Q: The target is a PqqD family protein from Paracoccaceae: MSYVVSPDCVACDVDGGLAILNLKTNLYFGLDEVGAEVWGLLKEPTSVPELAQSIASNFEVSQAECENDISRLLDEMAQNGLVVRA

The starting binder is a nanobody, numbered sequentially along its chain: QVQLVESGGGLVQAGGSLRLSCGASGTILSDYNMGWYRQASGKQRELVASIYFPSMIAYADSVKGRFTISRDNAKNTVYLQMNSLKPEDTAVYYCKAKEYDPDDSDFYWGQGTQVTVSS

Here is the predicted structure of the unmutated complex.
Amino acid sequence: MSYVVSPDCVACDVDGGLAILNLKTNLYFGLDEVGAEVWGLLKEPTSVPELAQSIASNFEVSQAECENDISRLLDEMAQNGLVVRA
Amino acid sequence: QVQLVESGGGLVQAGGSLRLSCGASGTILSDYNMGWYRQASGKQRELVASIYFPSMIAYADSVKGRFTISRDNAKNTVYLQMNSLKPEDTAVYYCKAKEYDPDDSDFYWGQGTQVTVSS
């Protein structure tokens, strides 16, 4: 299963992370440094294992823990219209 | 048994600030999606701010830039810092906790705390 950022969102780099406006809901979202990295990788369709591999390597954490955290983050992002399944 | 208790509400003049707190007993809030909602008299309850595990935050457009949600896991407490308050912010503010569970929508509400902003 792959995800990609929603075309309905606009994002702006901010200190320590990313700000995202969902133009359909008018909600503003903030992501930390790890979440901003996930967003950047999802500008192309990317799977959870691929995300976890990249994030775990960059932040020196185990891939298993990273897959769990990224899966939860993507569930929350999808429920809020920030990403869509590709 | 999870119980949420809000505090920090009160009467404040427009332009002022308040900090709301939501503490919990019976659970550890760090794994919960936490939110602040508000309900003005005669209106529907609306989302103000949310903090999602692991680190995503959301704000309603009407409060963005003025309100800040934060979490202090050591104190098992979630905060709402409200700056530049307007009379339109007058409402009862409720804390909500929702455990992440793909099969379930279990959630808990606090009792609410009144915020009144005078002009």
């Amino acid at each position: 299963m792959s995800y990609v950022v929603s075309p309905d969102c606009v994002a702006c780099d901010v200190d320590g992370g990313l700000a995202i406006l969902n133009l359909k809901t008018n909600l503003y979202f903030g992501l930390d440094e790890v979440g901003a990295e996930v967003w950047g990788l999802l500008k192309e369709p990317t799977s959870v294992p691929e995300l976890a591999q990249s994030i775990a390597s960059n932040f020196e954490v185990s891939q298993a823990e990273c897959e769990n955290d990224i899966s939860r983050l993507l569930d929350e992002m999808a429920q809020n219209g920030l990403v869509v399944r590709a | 048994q999870v119980q949420l208790v809000e505090s920090g509400g009160g009467l404040v003049q427009a332009g002022g600030s308040l900090r709301l707190s939501c503490g919990a007993s019976g659970t550890i809030l760090s794994d919960y999606n936490m939110g602040w909602y508000r309900q003005a008299s005669g209106k529907q309850r609306e989302l103000v701010a949310s903090i999602y595990f692991p680190s995503m935050i959301a704000y309603a457009d009407s409060v963005k830039g003025r309100f800040t949600i934060s979490r202090d896991n050591a104190k098992n407490t979630v905060y709402l810092q409200m700056n530049s308050l307007k009379p339109e912010d007058t409402a009862v503010y409720y804390c909500k906790a929702k455990e992440y569970d793909p099969d379930d929508s279990d959630f808990y509400w606090g009792q609410g705390t009144q915020v009144t902003v005078s002009s």

A: All structures and binding effects here are computed predictions, not measurements.

Q: In the binder's CDR2, Ile57 makes a backbone hydrogen bond with target Gly30. Tell me whether Ile57Thr affects binding.

A: It seems to: predicted binding improves, and this variant becomes the template for further replacements. The backbone bond is unchanged, so the contacts don't explain the gain.

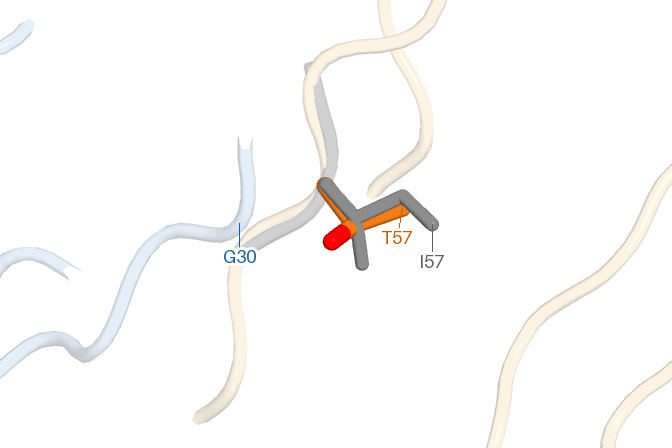
Ile57Thr beside target Gly30, with the old side chain gray, the new one orange and target residues blue. Here and below, any dashes link polar atoms that lie close in one sampled model; a bond that most other predictions lack is treated as absent in the text.

Q: Met56 in CDR2 nestles against target Phe29, Leu31, Glu76 and Met77. Would Met56Leu hurt the binder's grip?

A: Yes, it is predicted to weaken binding greatly. Leucine keeps those partners and adds target Leu82, but its branched shape may fit less comfortably than flexible methionine.

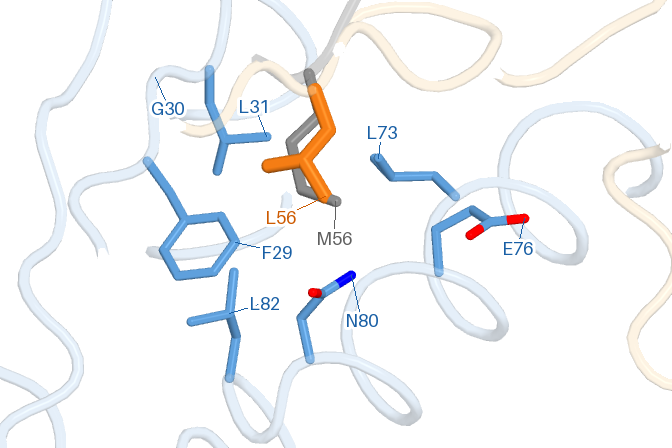
Met56Leu among target Phe29, Leu31, Glu76 and Leu82.

Q: In CDR2, Phe53 rests on target Asp69 and Arg72, while Thr57 and Tyr59 pair with the backbone of target Gly30 and Tyr28. Is Phe53Leu with Thr57Arg and Tyr59Met an upgrade?

A: No, a large predicted downgrade. The backbone pairing survives, but Leu53 loses Asp69, and binder framework residue Asp61 loses its hydrogen bond to Tyr28. No single replacement can be blamed.

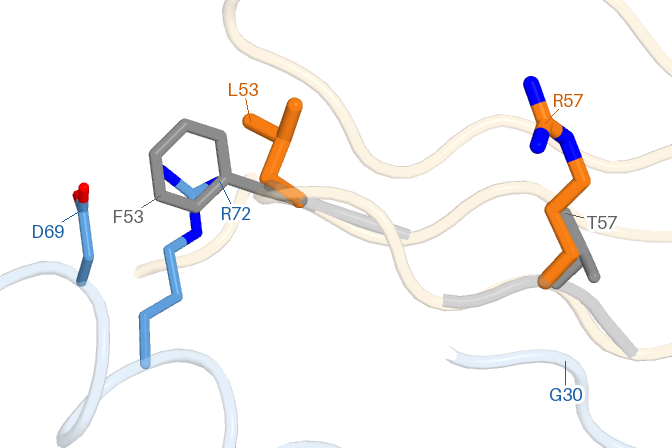
Phe53Leu and Thr57Arg with target Gly30, Asp69 and Arg72.

Q: Does Thr57Asn affect binding, at the binder position paired with target Gly30?

A: It seems to: modelled binding weakens. Asparagine keeps the pairing and adds a side-chain hydrogen bond to Gly30's backbone, so the contacts leave the decline unexplained.

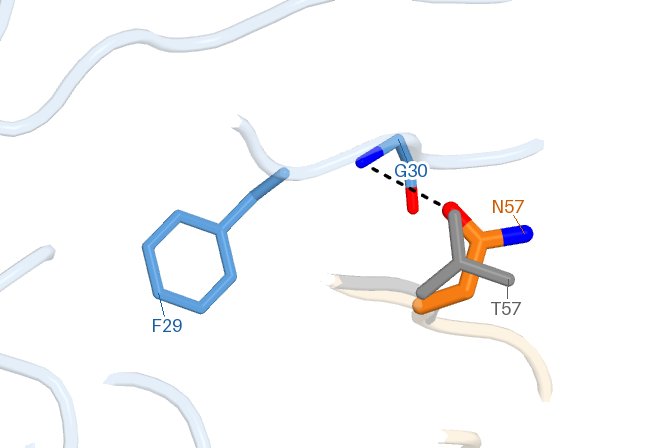
Thr57Asn near target Phe29 and Gly30.

Q: Tyr52 in CDR2 lies against target Glu76 and hydrogen-bonds to Asn80. Would Tyr52Ser hurt, combined with Met56Asn at the contact around target Leu31 and Met77, and Tyr59Arg opposite target Tyr28?

A: Yes, severely in the prediction, which gives no reliable bound arrangement. Losing both an aromatic ring and a nonpolar anchor may be responsible, though the effects can't be separated.

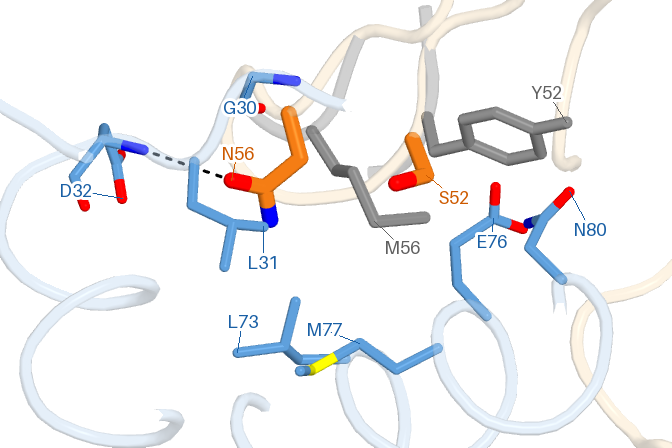
Met56Asn and Tyr52Ser with target Leu31, Glu76, Met77 and Asn80.

Q: Binder Phe53 touches target Asp69 and Arg72, CDR2's Ser55 hydrogen-bonds to target Asp32, and CDR3's Tyr100 leans on Arg72. Is Phe53Trp with Ser55Asn and Tyr100Trp an upgrade?

A: No, more of a predicted sidegrade, so the template stays. The tryptophans keep the old contacts, while Asn55 only grazes target Gly30, Leu31 and Asp32. Larger rings appear to add little, unless gains and losses cancel.

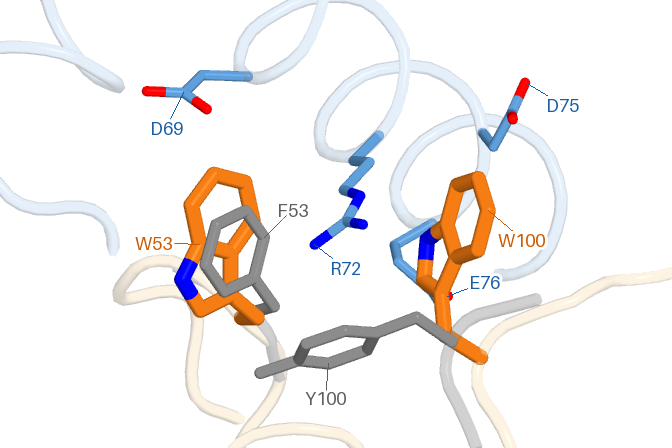
Phe53Trp and Tyr100Trp with target Asp69, Arg72, Asp75 and Glu76.

Q: Tell me whether Tyr52Ala matters, given the binder tyrosine's contacts with target Glu76 and Asn80.

A: It seems to: computed binding weakens. Alanine still touches Glu76 but loses the Asn80 hydrogen bond, and binder Ser55 loses its bond to target Asp32. Tyrosine's reach to the helix probably helps.

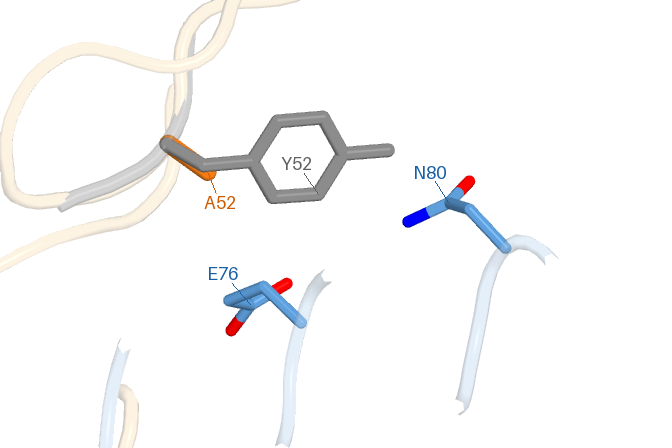
Tyr52Ala beside target Glu76 and Asn80.

Q: Ala58 in CDR2 sits against target Phe29. Would Ala58Leu loosen the binder's hold?

A: Yes, binding is expected to be far weaker, and the binder can't be placed with confidence. Lying between residues paired with the target strand, this position probably has little room.

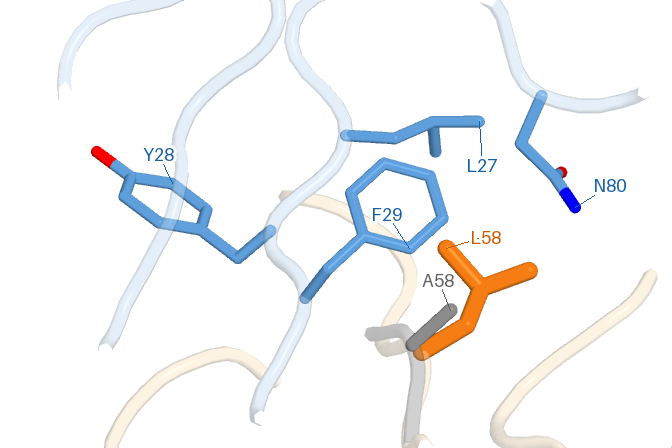
Ala58Leu with target Leu27, Tyr28, Phe29 and Asn80.

Q: Binder Ser55 hydrogen-bonds to Asp32 in a target loop. Is Ser55Val an upgrade?

A: No, a steep predicted downgrade. Valine presses against target Asp32 and Leu73 without that bond, and binder Phe53 loses target Asp69. A branched, nonpolar group may be a poor neighbor for the charged aspartate.

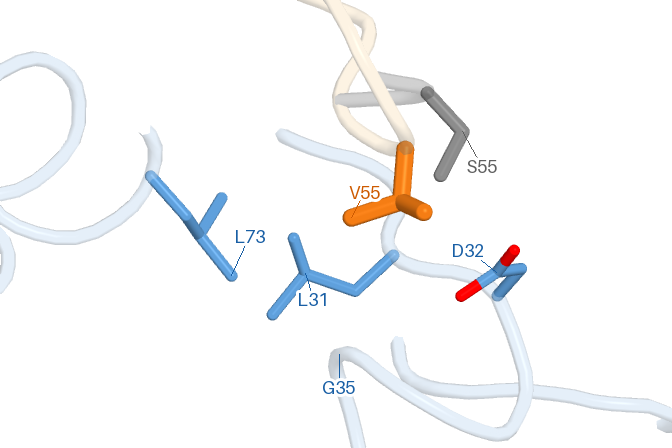
Ser55Val near target Leu31, Asp32 and Leu73.

Q: Back at the binder alanine facing target Phe29, does Ala58Glu affect binding?

A: It seems to: predicted binding drops sharply. Glutamate still meets Phe29, but in the binder's framework, Leu47 loses target Leu27 and Asp61 loses its hydrogen bond to target Tyr28. As with leucine, bulk is the likely problem, perhaps worsened by charge.

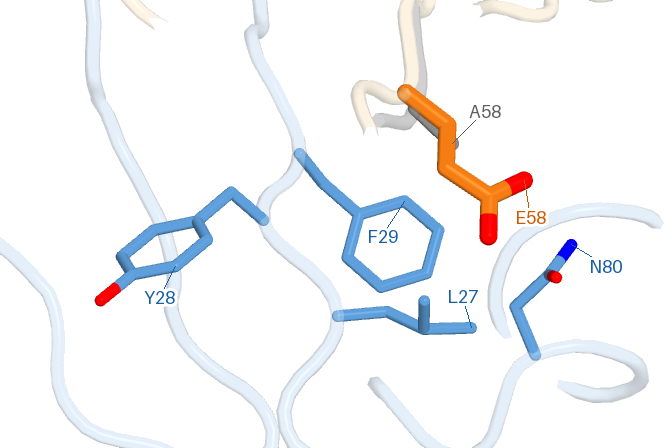
Ala58Glu with target Leu27, Tyr28, Phe29 and Asn80.

Q: Pro54 in CDR2 touches Leu73 on the target helix. Would Pro54Leu hurt the grip?

A: No, it is predicted to improve it, and this becomes the template. Leucine keeps the Leu73 contact, binder Met56 now reaches Leu73 too, and binder Phe53's backbone hydrogen-bonds to target Glu76. Met56 loses target Phe29, and binder Ser55 its bond to target Asp32. Removing proline's constraint may let the loop settle against the helix.

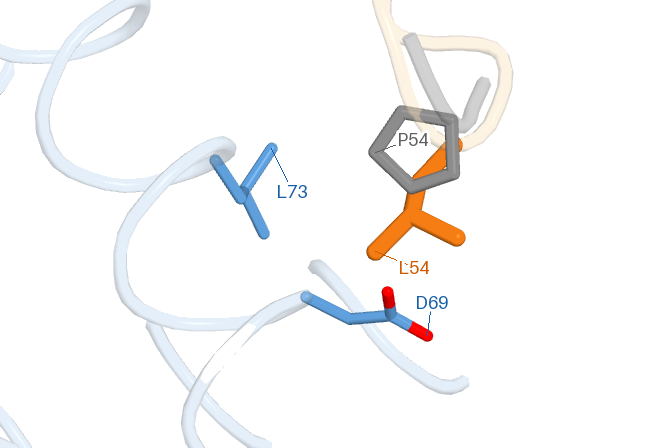
Pro54Leu beside target Asp69 and Leu73.

Q: Binder Ser55 now only brushes target Gly30 and Asp32, Tyr59 pairs with target Tyr28, and CDR3's Pro102 has no lasting target contact. Is Ser55Asp with Tyr59Thr and Pro102Ser an upgrade?

A: Yes, a predicted upgrade, and all three enter the template. Asp55 skims Gly30, Thr59 keeps the backbone bond, Ser102 finds no steady partner, and binder Phe53 gains target Leu73. Threonine generally suits strands, but no replacement can be credited individually.

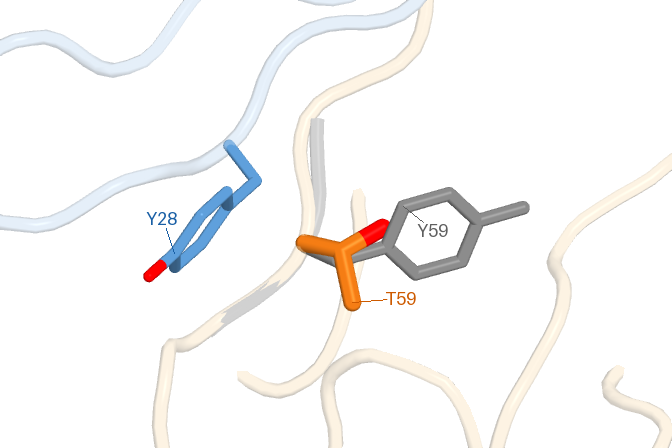
Tyr59Thr opposite target Tyr28.

Q: Binder Tyr52 contacts target Glu76 and Asn80; Phe53 covers target Asp69, Arg72 and Leu73; and Met56 meets target Leu31, Leu73, Glu76 and Met77. Tell me whether Tyr52Ala, Phe53Ser and Met56Leu together affect binding.

A: They seem to: modelled binding weakens. Ala52 loses Asn80 and Leu56 loses Met77. New contacts, including a Ser53 hydrogen bond to Asp69's backbone and a salt bridge from binder Asp31 to target Arg72, apparently don't compensate. This fits the earlier results for Tyr52Ala and Met56Leu alone.

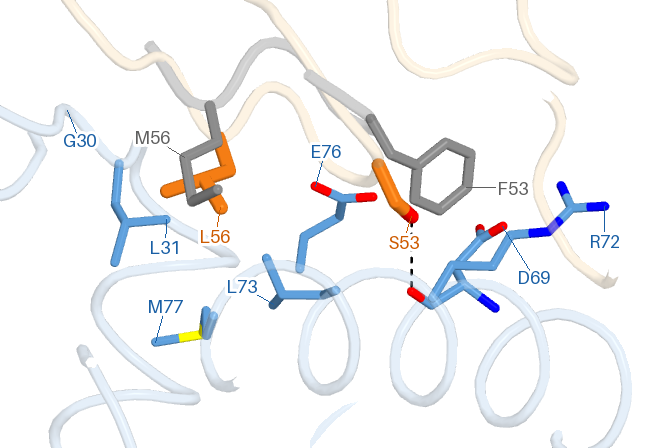
Met56Leu and Phe53Ser with target Leu31, Asp69, Arg72, Leu73 and Met77.

Q: Would Phe53Ser alone hurt, taking the binder's ring away from target Asp69, Arg72 and Leu73?

A: No, binding is expected to hold about steady, and the template keeps phenylalanine. Serine retains Arg72 and hydrogen-bonds to target Glu76 through both backbone and side chain, which may offset the lost packing.

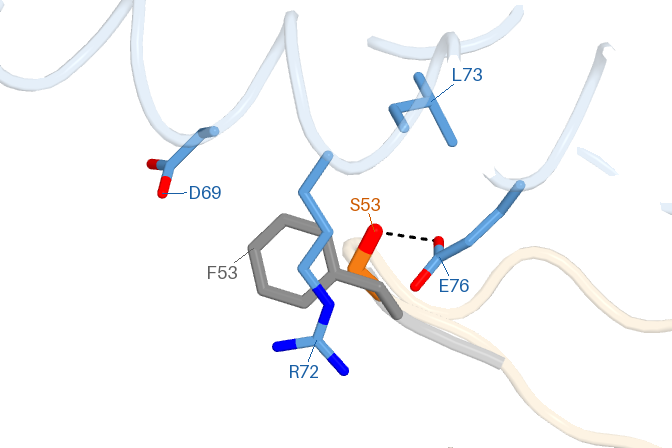
Phe53Ser with target Asp69, Arg72, Leu73 and Glu76.

Q: Binder Tyr52 reaches target Glu76 and Asn80, Met56 lies between target Leu31 and the helix, and Ala58 faces target Phe29. Is Tyr52Leu with Met56Tyr and Ala58Leu an upgrade?

A: No, a major computed downgrade, and the binder shifts position. All three new residues touch Phe29, and Tyr56 hydrogen-bonds to target Asp32. However, binder Leu54 leaves target Leu73, and the side chains of binder Thr57 and Asp61 lose their bonds to target Gly30 and Tyr28. Extra bulk at 56 and 58 may push the loop out of place.

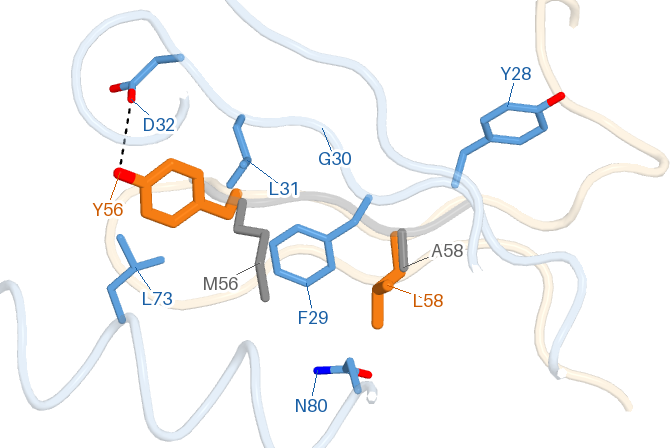
Met56Tyr and Ala58Leu among target Phe29, Leu31, Asp32, Leu73 and Asn80.

Q: Does Met56Gln affect binding, where the binder meets target Leu31, Leu73, Glu76 and Met77?

A: It seems to: predicted binding is much weaker, with no dependable placement on the target. Glutamine is about as long as methionine, so its polar amide probably clashes with this largely nonpolar patch.

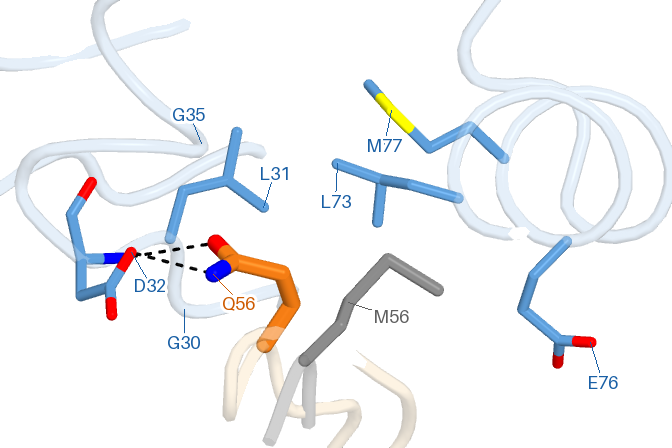
Met56Gln with target Leu31, Leu73, Glu76 and Met77.

Q: Which design comes out best?

A: The template carrying Pro54Leu, Ser55Asp, Ile57Thr, Tyr59Thr and Pro102Ser. It is predicted to bind far better than the start, with a confidently modelled interface: QVQLVESGGGLVQAGGSLRLSCGASGTILSDYNMGWYRQASGKQRELVASIYFLDMTATADSVKGRFTISRDNAKNTVYLQMNSLKPEDTAVYYCKAKEYDSDDSDFYWGQGTQVTVSS

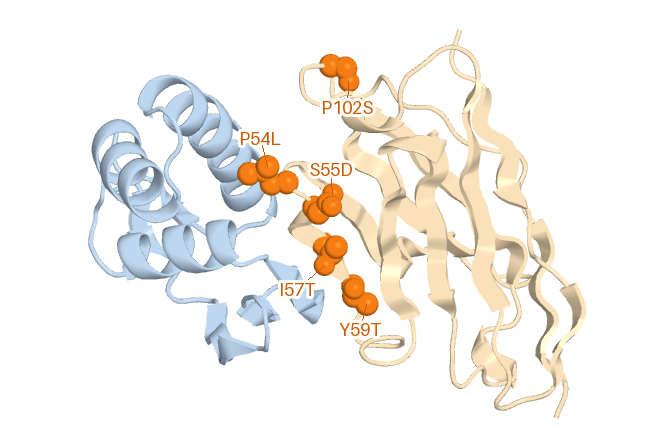
The final complex, target pale blue and binder pale orange, with side chains that differ from the start as orange spheres.

Q: What does this target want from a binder?

A: The predictions favor a CDR2 that pairs with the target's strand while leaning on its helix. Binder positions 57 and 59 supply backbone bonds to target Gly30 and Tyr28. Threonine suits both, though its benefit is isolated only at 57. Between them, a small alanine is favored against target Phe29.

Toward the helix, they favor methionine at 56 for the patch around target Leu31, Leu73 and Met77, leucine at 54 against Leu73, and tyrosine at 52 reaching target Glu76 and Asn80. Position 53 accepts either an aromatic ring or serine, and 55 appears to prefer small polar residues. Around this core, binder Asn33 and Tyr100 hydrogen-bond to target Glu76 and Asp75, and framework Leu47, Asp61 and Lys64 cover target Leu27 and Tyr28, though none of these is varied alone.

The predictions argue against bulk at 58, branched or polar side chains at 56, valine at 55, asparagine at 57 and trimming Tyr52. Fit appears to matter more than added contacts, since several variants gain partners and still fare worse.